# Reading a Nanobody Against an EthD-Family Protein

What are we trying to bind? The target is an EthD protein from Spongiibacteraceae, named for the degradation of ethyl tert-butyl ether, and the chain shown may be only one domain of it.

Target sequence: MIKVSLMYPYSPDGKFDHEYYKNRHLPLIQEKMGRSCLKYTIDRGVCGDAPNTNPLYIACCHIYSDSIESFYAGFGPRRREIIADVIHYTNISPQMQISDVV

Where does the binder sit? Mostly on helical surface, from the target's Ile68 through Tyr72, Phe75 and Arg79 to Val86. Beside the helices lie strand residue Leu6 and a loop with Ser93 and Pro94. The site is largely greasy and aromatic, but the target's Glu69 brings negative charge, and its Arg79 and Arg80 bring positive charge.

The binder is a nanobody, a single antibody domain that makes its contacts through three loops, CDR1 to CDR3. Residues are numbered straight along each chain, not by an antibody scheme.

Starting binder: QVQLQESGGGLVQPGGSLRLSCAASGSTISNYWVGWYRQAPGKQREQVATIYPFDITNYADSVKGRFTISRDNAKNTVYLQMNSLKPEDTAVYYCNAIKPLSFLTEEESWGQGTQVTVSS

Structure prediction before any mutation:
């Protein structure tokens, strides 16, 4: 099983609509990817390593797939539709990492 | 920037076969998303077949089971094997290569196109 992490860095000028992300964008990803998206989780950033600091990421999501092959099979054909929706909730460019779940 | 050159088009009878080639130069194509698109006169350009990393493929419903996309990284070339051709497959076929740079950004290149005509 692999996990695709999309992490939106915190920025003083960054805008992020958490309600749209949770209620519209991630459901869109699930719809478009079908069975290739086994599940997803969504994080709202709270703080960094030290108390009373800004979080490193204002928001994250994690998309779980059986394999990298399964992920690309679900995401590849639908990528442009999914990324076209990003402007509706943020002006932040995410960082992306694919990991094995060990 | 990758440069793409299609070849292998021509005139063929219904039920016939053709193999299209998309030869890439200027960059290695192995990490590109490569697809075949087609455009008939007076119609919009439509996706036919795409090959993604790990040789994951996707096909339009109208060609599924008849067309096969494949990649030869050693030759820096993508192929479209077209079998059981029908008059409605008549179009200019274009090769497209997308290099994802990030989640949100990409570089896109198109070939010049090759004509496929299926006629009795």
């Amino acid at each position: 099983m692999i996990k695709v992490s999309l992490m939106y860095p915190y920025s003083p000028d960054g805008k992020f609509d958490h309600e749209y992300y949770k209620n519209r964008h991630l459901p869109l990803i699930q719809e478009k990817m079908g069975r290739s998206c086994l599940k997803y989780t969504i994080d709202r950033g709270v703080c960094g390593d030290a108390p009373n600091t800004n979080p490193l990421y204002i928001a994250c999501c994690h998309i779980y797939s059986d394999s990298i092959e399964s992920f690309y099979a679900g995401f590849g054909p639908r990528r442009r539709e999914i990324i076209a929706d990003v402007i509706h909730y943020t002006n932040i460019s995410p960082q992306m990492q694919i990991s094995d779940v060990v | 920037q990758v440069q793409l050159q299609e070849s292998g088009g021509g005139l063929v009878q219904p039920g016939g076969s053709l193999r299209l080639s998309c030869a890439a130069s200027g960059s290695t194509i192995s990490n590109y998303w490569v697809g075949w698109y087609r455009q008939a006169p007076g119609k919009q350009r439509e996706q036919v077949a795409t090959i993604y990393p790990f040789d994951i493929t996707n096909y339009a419903d109208s060609v599924k089971g008849r067309f096969t996309i494949s990649r030869d990284n050693a030759k820096n070339t993508v192929y479209l094997q077209m079998n059981s051709l029908k008059p409605e497959d008549t179009a200019v076929y274009y090769c497209n290569a997308i290099k994802p740079l990030s989640f949100l950004t990409e570089e896109e290149s198109w070939g010049q196109g090759t004509q496929v005509t299926v006629s009795s």

Every structure and every binding outcome here is computed, not measured, and any of them may be mistaken. Each round tries a replacement on the working design, which changes only when a replacement improves on it.

## F54Y

What does one added hydroxyl do in CDR2? The binder's Phe54 lies against the target's Ile68, Glu69 and Tyr72, and the replacement is tyrosine.

F54Y is favored by the calculation and joins the working design. Tyr54 touches the same three residues, so the contacts do not explain the gain. Perhaps the polar hydroxyl suits a spot beside acidic Glu69 better than a bare ring does.

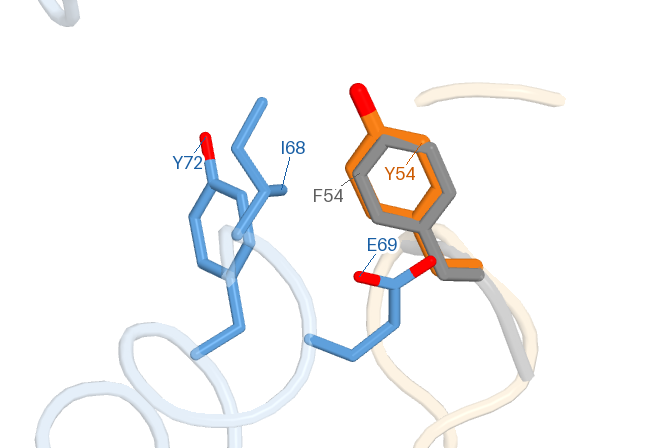
F54Y in close-up, with the old side chain gray, the new one orange, and the target's Ile68, Glu69 and Tyr72 blue. These views use one predicted model apiece and draw its polar contacts as dashes; a bond that most other predictions lack is treated as absent in the text.

## W33Y

Does CDR1 need its large tryptophan? The binder's Trp33 spreads over the target's Tyr72, Phe75, Gly76 and Arg79. Tyrosine is aromatic too, but smaller.

The calculation sees little difference, so Trp33 stays. Tyr33 keeps only Arg79, and the backbone hydrogen bond from the binder's Ser102 to Arg79 disappears as well. Why so much lost contact costs so little is not clear from the model.

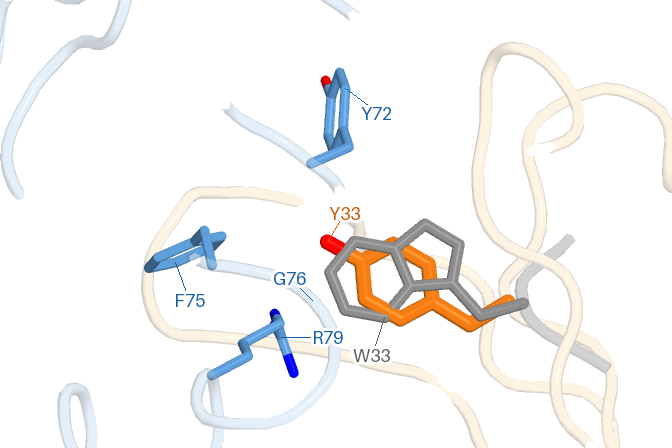
W33Y beside the target's Tyr72, Phe75, Gly76 and Arg79.

## W33Q + E106D

What if the same tryptophan becomes a polar glutamine, while an acid in CDR3 gets shorter? Trp33 still covers Tyr72, Phe75, Gly76 and Arg79, and the binder's Glu106 forms salt bridges with the target's Arg79 and Arg80.

The pair is a predicted loss and is dropped. Asp106 keeps both salt bridges, while Gln33 merely grazes Gly76, and the binder's Asn58 lets go of the target's Pro77. Losing the broad aromatic surface may be the larger cost, but the two replacements are not separated here.

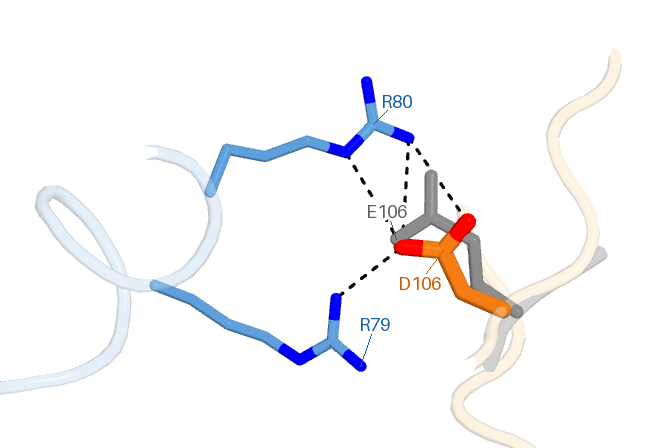
E106D, drawn with the target's Arg79 and Arg80.

## T105D

Would another acid near the target's arginines help? The binder's Thr105 reaches Arg79 through a backbone hydrogen bond, and aspartate would add a negative charge close by.

T105D is disfavored by the calculation, and Thr105 remains. The backbone bond is gone, leaving Asp105 only a slight touch on Arg79. Ser102 also loses its backbone bond to Arg79, and Trp33 its contact with Tyr72. Opposite charge alone, it seems, does not make up for disturbed neighbors.

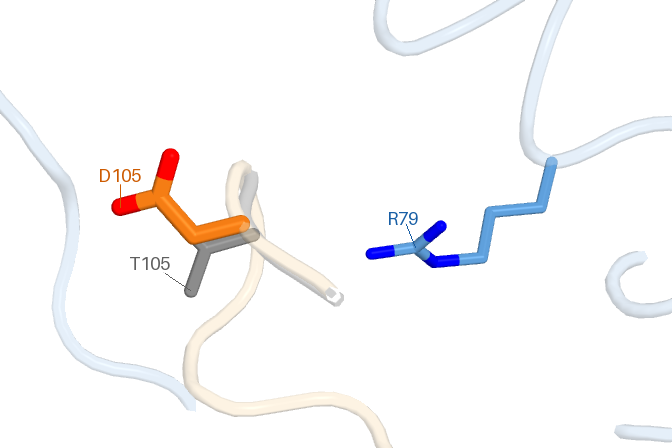
T105D next to the target's Arg79.

## I56V

Can a greasy side chain in CDR2 be trimmed? The binder's Ile56 rests on the target's Glu69 and Ala73, and valine is one carbon smaller.

A predicted gain: I56V enters the working design. Val56 holds both contacts and adds Tyr72, while the side chain of the binder's Tyr52 now hydrogen-bonds to the backbone of the target's Gly76. The smaller side chain may simply let the loop settle closer.

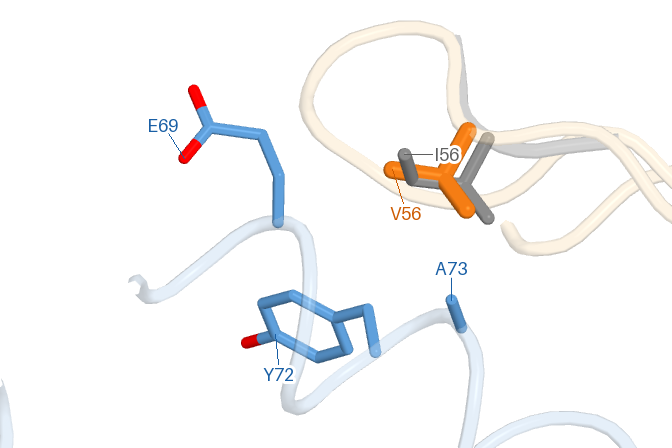
I56V with the target's Glu69, Tyr72 and Ala73.

## P53K

What happens when a compact proline gives way to a long, charged lysine? In the working design, the binder's Pro53 touches the target's Tyr72.

The calculation disfavors P53K heavily, and proline stays. Lys53 finds no lasting contact on the target. Trp33 loses Phe75, and Tyr52 loses its hydrogen bond to Gly76. A likely reason is that a flexible charged chain gains little beside an aromatic ring and gives up proline's stiffness.

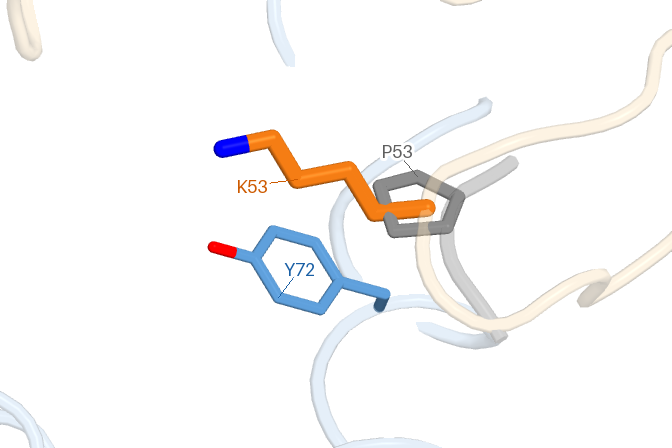
P53K near the target's Tyr72.

## P53R + F103W

Might arginine do better at 53 if CDR3 also receives a bigger ring? Pro53 touches Tyr72. The binder's Phe103 nestles among the target's Leu6, Phe75, Ile83 and Pro94, and its backbone hydrogen-bonds to Arg79.

Together they bring a large predicted loss, and neither is kept. Arg53 hardly meets Tyr72. Trp103 gains Phe71 and Met96 but gives up Ile83 and the backbone bond, while Trp33 loses Phe75 and Gly76 and Tyr52 its bond to Gly76. Tryptophan may be too bulky for this pocket, though the pairing leaves its share of the blame unknown.

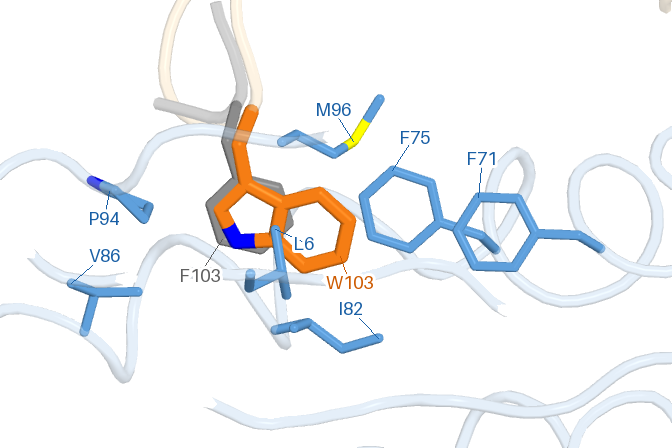
F103W among the target's Leu6, Phe71, Phe75, Ile82, Val86, Pro94 and Met96.

## F103L

Is grease enough at 103, or does the ring matter? Leucine replaces Phe103, which holds Leu6, Phe75, Ile83 and Pro94 as well as the backbone bond to Arg79.

F103L is a large predicted loss, so the phenylalanine stays. The model cannot settle where Leu103 sits, which leaves its contacts uncertain. The result still suggests that a hydrophobic side chain without a flat ring fills this place poorly.

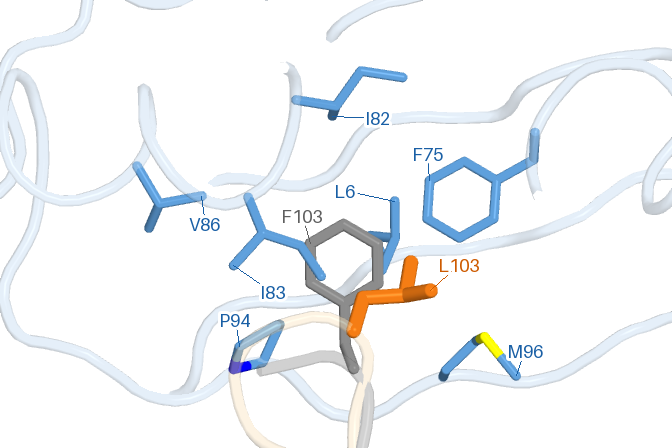
F103L and the target's Leu6, Phe75, Ile82, Ile83, Val86, Pro94 and Met96.

## Y54F

Does the hydroxyl at 54 still matter now that Val56 is next door? Tyr54 touches Ile68, Glu69 and Tyr72, and phenylalanine takes only the hydroxyl away.

The calculation disfavors the replacement, and Tyr54 is retained. Phe54 keeps Ile68 and Tyr72 but loses Glu69. This agrees with the F54Y round: a ring with a polar tip appears to fit better here than a plain one.

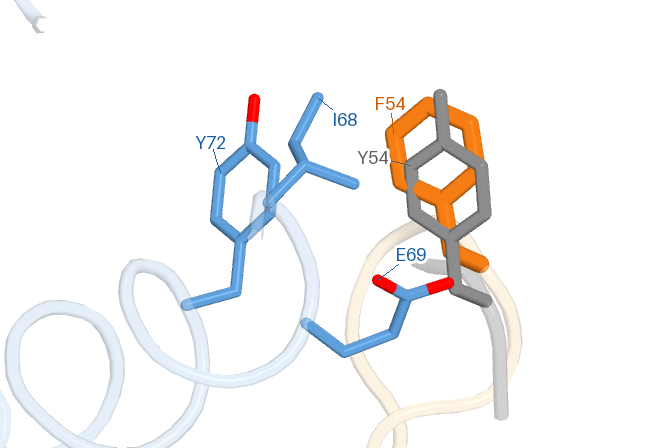
Y54F over the target's Ile68, Glu69 and Tyr72.

## F103Y + T105E

What if 103 keeps its ring and gains a hydroxyl, while 105 takes a longer acid than aspartate? Phe103 meets Leu6, Phe75, Ile83 and Pro94 and bonds to Arg79 through its backbone. Thr105 has its own backbone bond to Arg79.

The pair is favored by the calculation, and both replacements are carried forward. Tyr103 keeps every contact of Phe103 and adds the target's Met96. Glu105 only brushes Arg79, without the backbone bond. The fuller contact at 103 looks the likelier source of the gain, but this round cannot prove it.

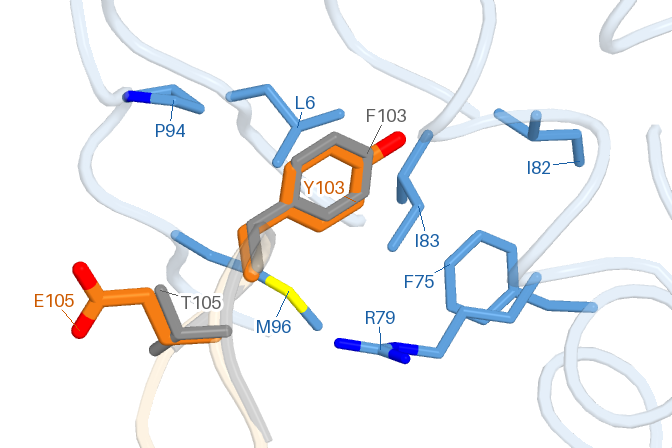
F103Y and T105E with the target's Leu6, Phe75, Arg79, Ile82, Ile83, Pro94 and Met96.

## Y54M

Could a flexible, greasy methionine replace the ring at 54? Tyr54 covers Ile68, Glu69 and Tyr72.

It is a large predicted loss, and tyrosine stays. Met54 still reaches Ile68 and Glu69 but misses Tyr72. The lost ring is a plausible cause, since aromatic side chains often pair well with one another.

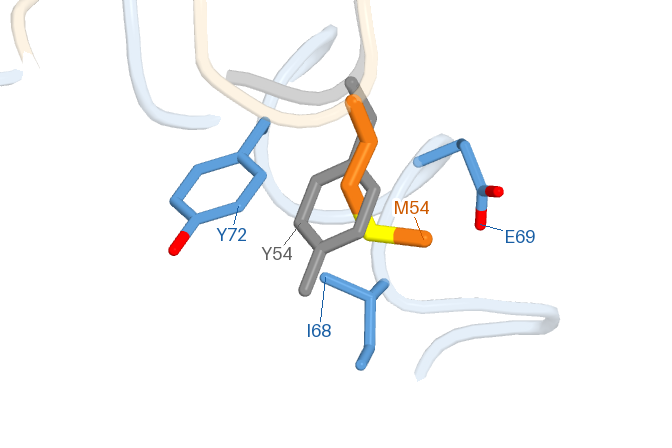
Y54M and the target's Ile68, Glu69 and Tyr72.

## P53Q + L104I

What if 53 turns polar but uncharged, and a leucine in CDR3 is swapped for its isomer? Pro53 touches Tyr72, while the binder's Leu104 sits against the target's Ile83, Val86, Ser93 and Pro94.

The calculation strongly disfavors the pair, and neither is adopted. Gln53 still touches Tyr72, and Glu105 even gains a backbone hydrogen bond to Arg79. Ile104, however, keeps Ile83 and Val86 but loses Ser93 and Pro94. Its different branching may fit less well, yet Gln53 could also be at fault.

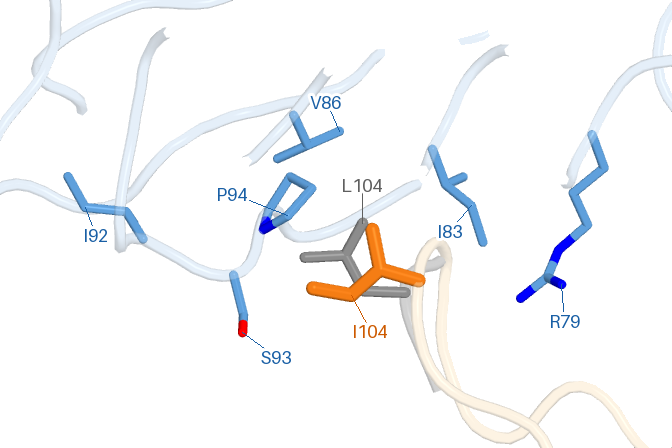
L104I, with the target's Arg79, Ile83, Val86, Ile92, Ser93 and Pro94.

## Y32D + P100I

Can residues that touch nothing still be improved? Neither the binder's Tyr32 in CDR1 nor its Pro100 in CDR3 has a steady contact with the target. One becomes aspartate, the other isoleucine.

A predicted gain follows, and both enter the working design. Ile100 now lies against Arg79, whereas Asp32 remains without contact. The new contact may help, but the replacements arrive together, so Asp32's part stays open.

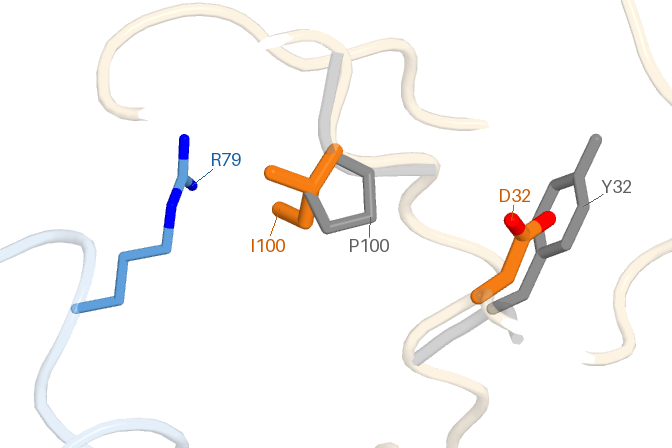
P100I and Y32D, drawn with the target's Arg79.

## E105T

Does Glu105 earn its place? It only brushes Arg79, and this round restores threonine while leaving Tyr103 alone.

The calculation finds the two nearly equal, so Glu105 stays. Thr105 brushes Arg79 just as lightly. This also sheds light on F103Y + T105E: if 105 matters so little, the gain there probably comes mostly from Tyr103.

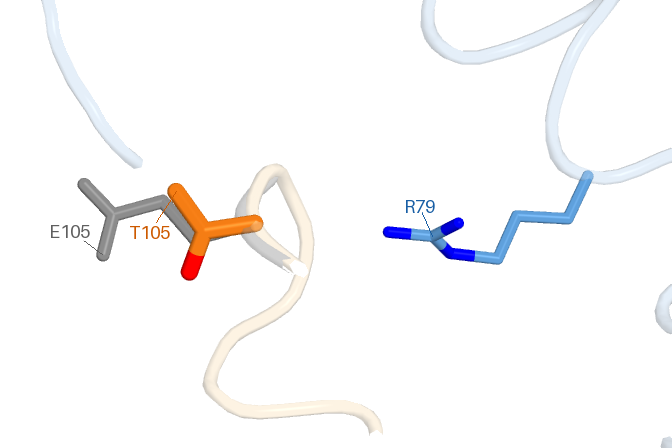
E105T beside the target's Arg79.

## Y54N

Can a small polar side chain satisfy Glu69 by itself? Tyr54 touches that residue along with Ile68 and Tyr72, and asparagine offers polarity without a ring.

Y54N is disfavored by the calculation, and Tyr54 holds its place. Asn54 does hydrogen-bond to Glu69, but it leaves Ile68 and Tyr72, and Trp33 loses Tyr72 too. One polar contact probably cannot repay so much lost surface.

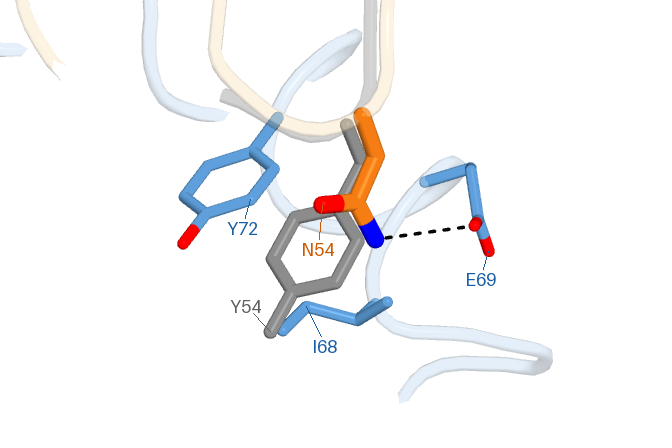
Y54N with the target's Ile68, Glu69 and Tyr72.

## Y103A + E105R

How much rests on the side chain at 103? Alanine removes nearly all of it, while arginine reverses the charge at 105. Tyr103 touches Leu6, Phe75, Ile83, Pro94 and Met96 and has its backbone bond to Arg79. Glu105 just brushes Arg79.

The predicted loss is large, and both are rejected. Ala103 keeps only the backbone bond, Arg105 grazes Arg79, and Leu104 loses Ser93. The emptied pocket is the likely main cause, though a positive charge near Arg79 may add to it.

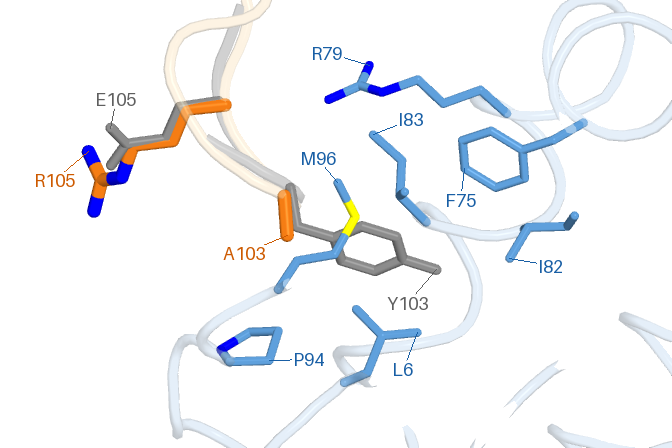
Y103A and E105R near the target's Leu6, Phe75, Arg79, Ile82, Ile83, Pro94 and Met96.

## V56S + Y103I

Can serine's polarity serve at 56 while a branched greasy chain fills 103? Val56 touches Glu69, Tyr72 and Ala73. Tyr103 holds Leu6, Phe75, Ile83, Pro94 and Met96, plus the backbone bond to Arg79.

The calculation strongly disfavors this pair, and the working design stands. Ser56 hydrogen-bonds to the backbone of Glu69 and Ala73 but loses Tyr72. Ile103 keeps most of its contacts and the backbone bond but drops Ile83, and Leu104 loses Ser93. Less greasy surface at 56 and no ring at 103 could both hurt, in unknown proportion.

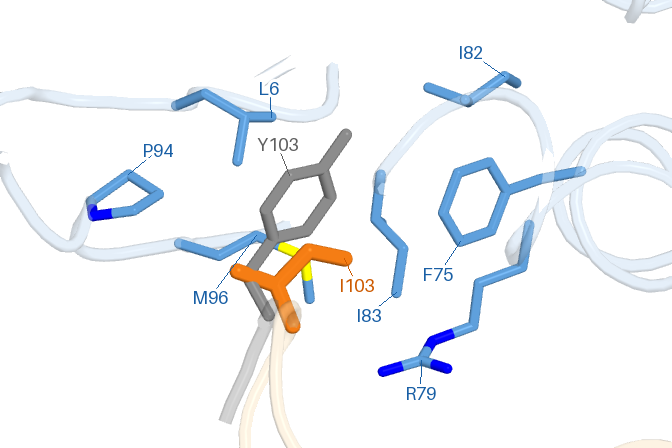
Y103I and the target's Leu6, Phe75, Arg79, Ile82, Ile83, Pro94 and Met96.

## The design that stands

Which binder comes out best? It is the one carrying F54Y, I56V, F103Y, T105E, Y32D and P100I, a large predicted gain over the start.

Final binder: QVQLQESGGGLVQPGGSLRLSCAASGSTISNDWVGWYRQAPGKQREQVATIYPYDVTNYADSVKGRFTISRDNAKNTVYLQMNSLKPEDTAVYYCNAIKILSYLEEEESWGQGTQVTVSS

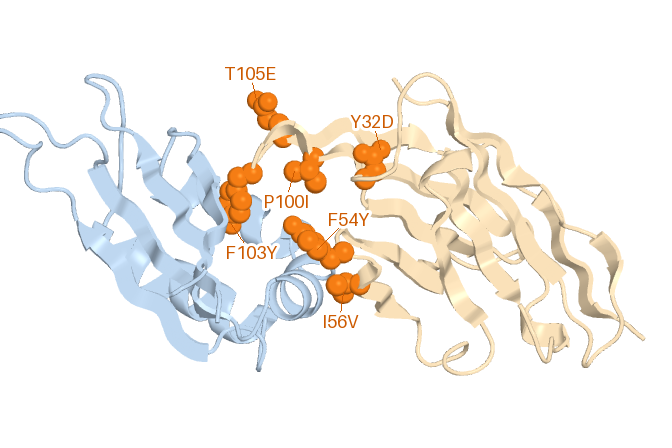
The whole final complex, target pale blue and binder pale orange, with the side chains that differ from the start as orange spheres.

## What this target wants from a binder

What do the predictions favor? At 103, an aromatic side chain for the pocket around the target's Phe75 and Pro94, with tyrosine ahead of phenylalanine. Leucine fails there alone, while tryptophan, alanine and isoleucine fail only in pairs.

At 54, they favor tyrosine, which joins a ring for Tyr72 to a polar tip near Glu69. Phenylalanine, methionine and asparagine all do worse. At 56, small and greasy valine beats isoleucine, while serine is tested only in a losing pair.

Proline is the safe choice at 53: lysine is clearly disfavored, and arginine and glutamine appear only in losing pairs. Leucine at 104 suits the greasy patch by Ile83 and Val86, though isoleucine is never tried alone. Trp33 makes broad contact, yet tyrosine does about as well.

Facing Arg79 and Arg80, acids at 106 and 108 make salt bridges, though 108 is never varied and 106 only within a pair. More acid is not always better: at 105, threonine and glutamate are nearly equal, and aspartate is disfavored. Isoleucine at 100 is promising, but its gain is shared with Asp32.

What should be avoided, then? Above all, giving up ring or greasy surface at 54 and 103 for flexibility, or for a single polar contact.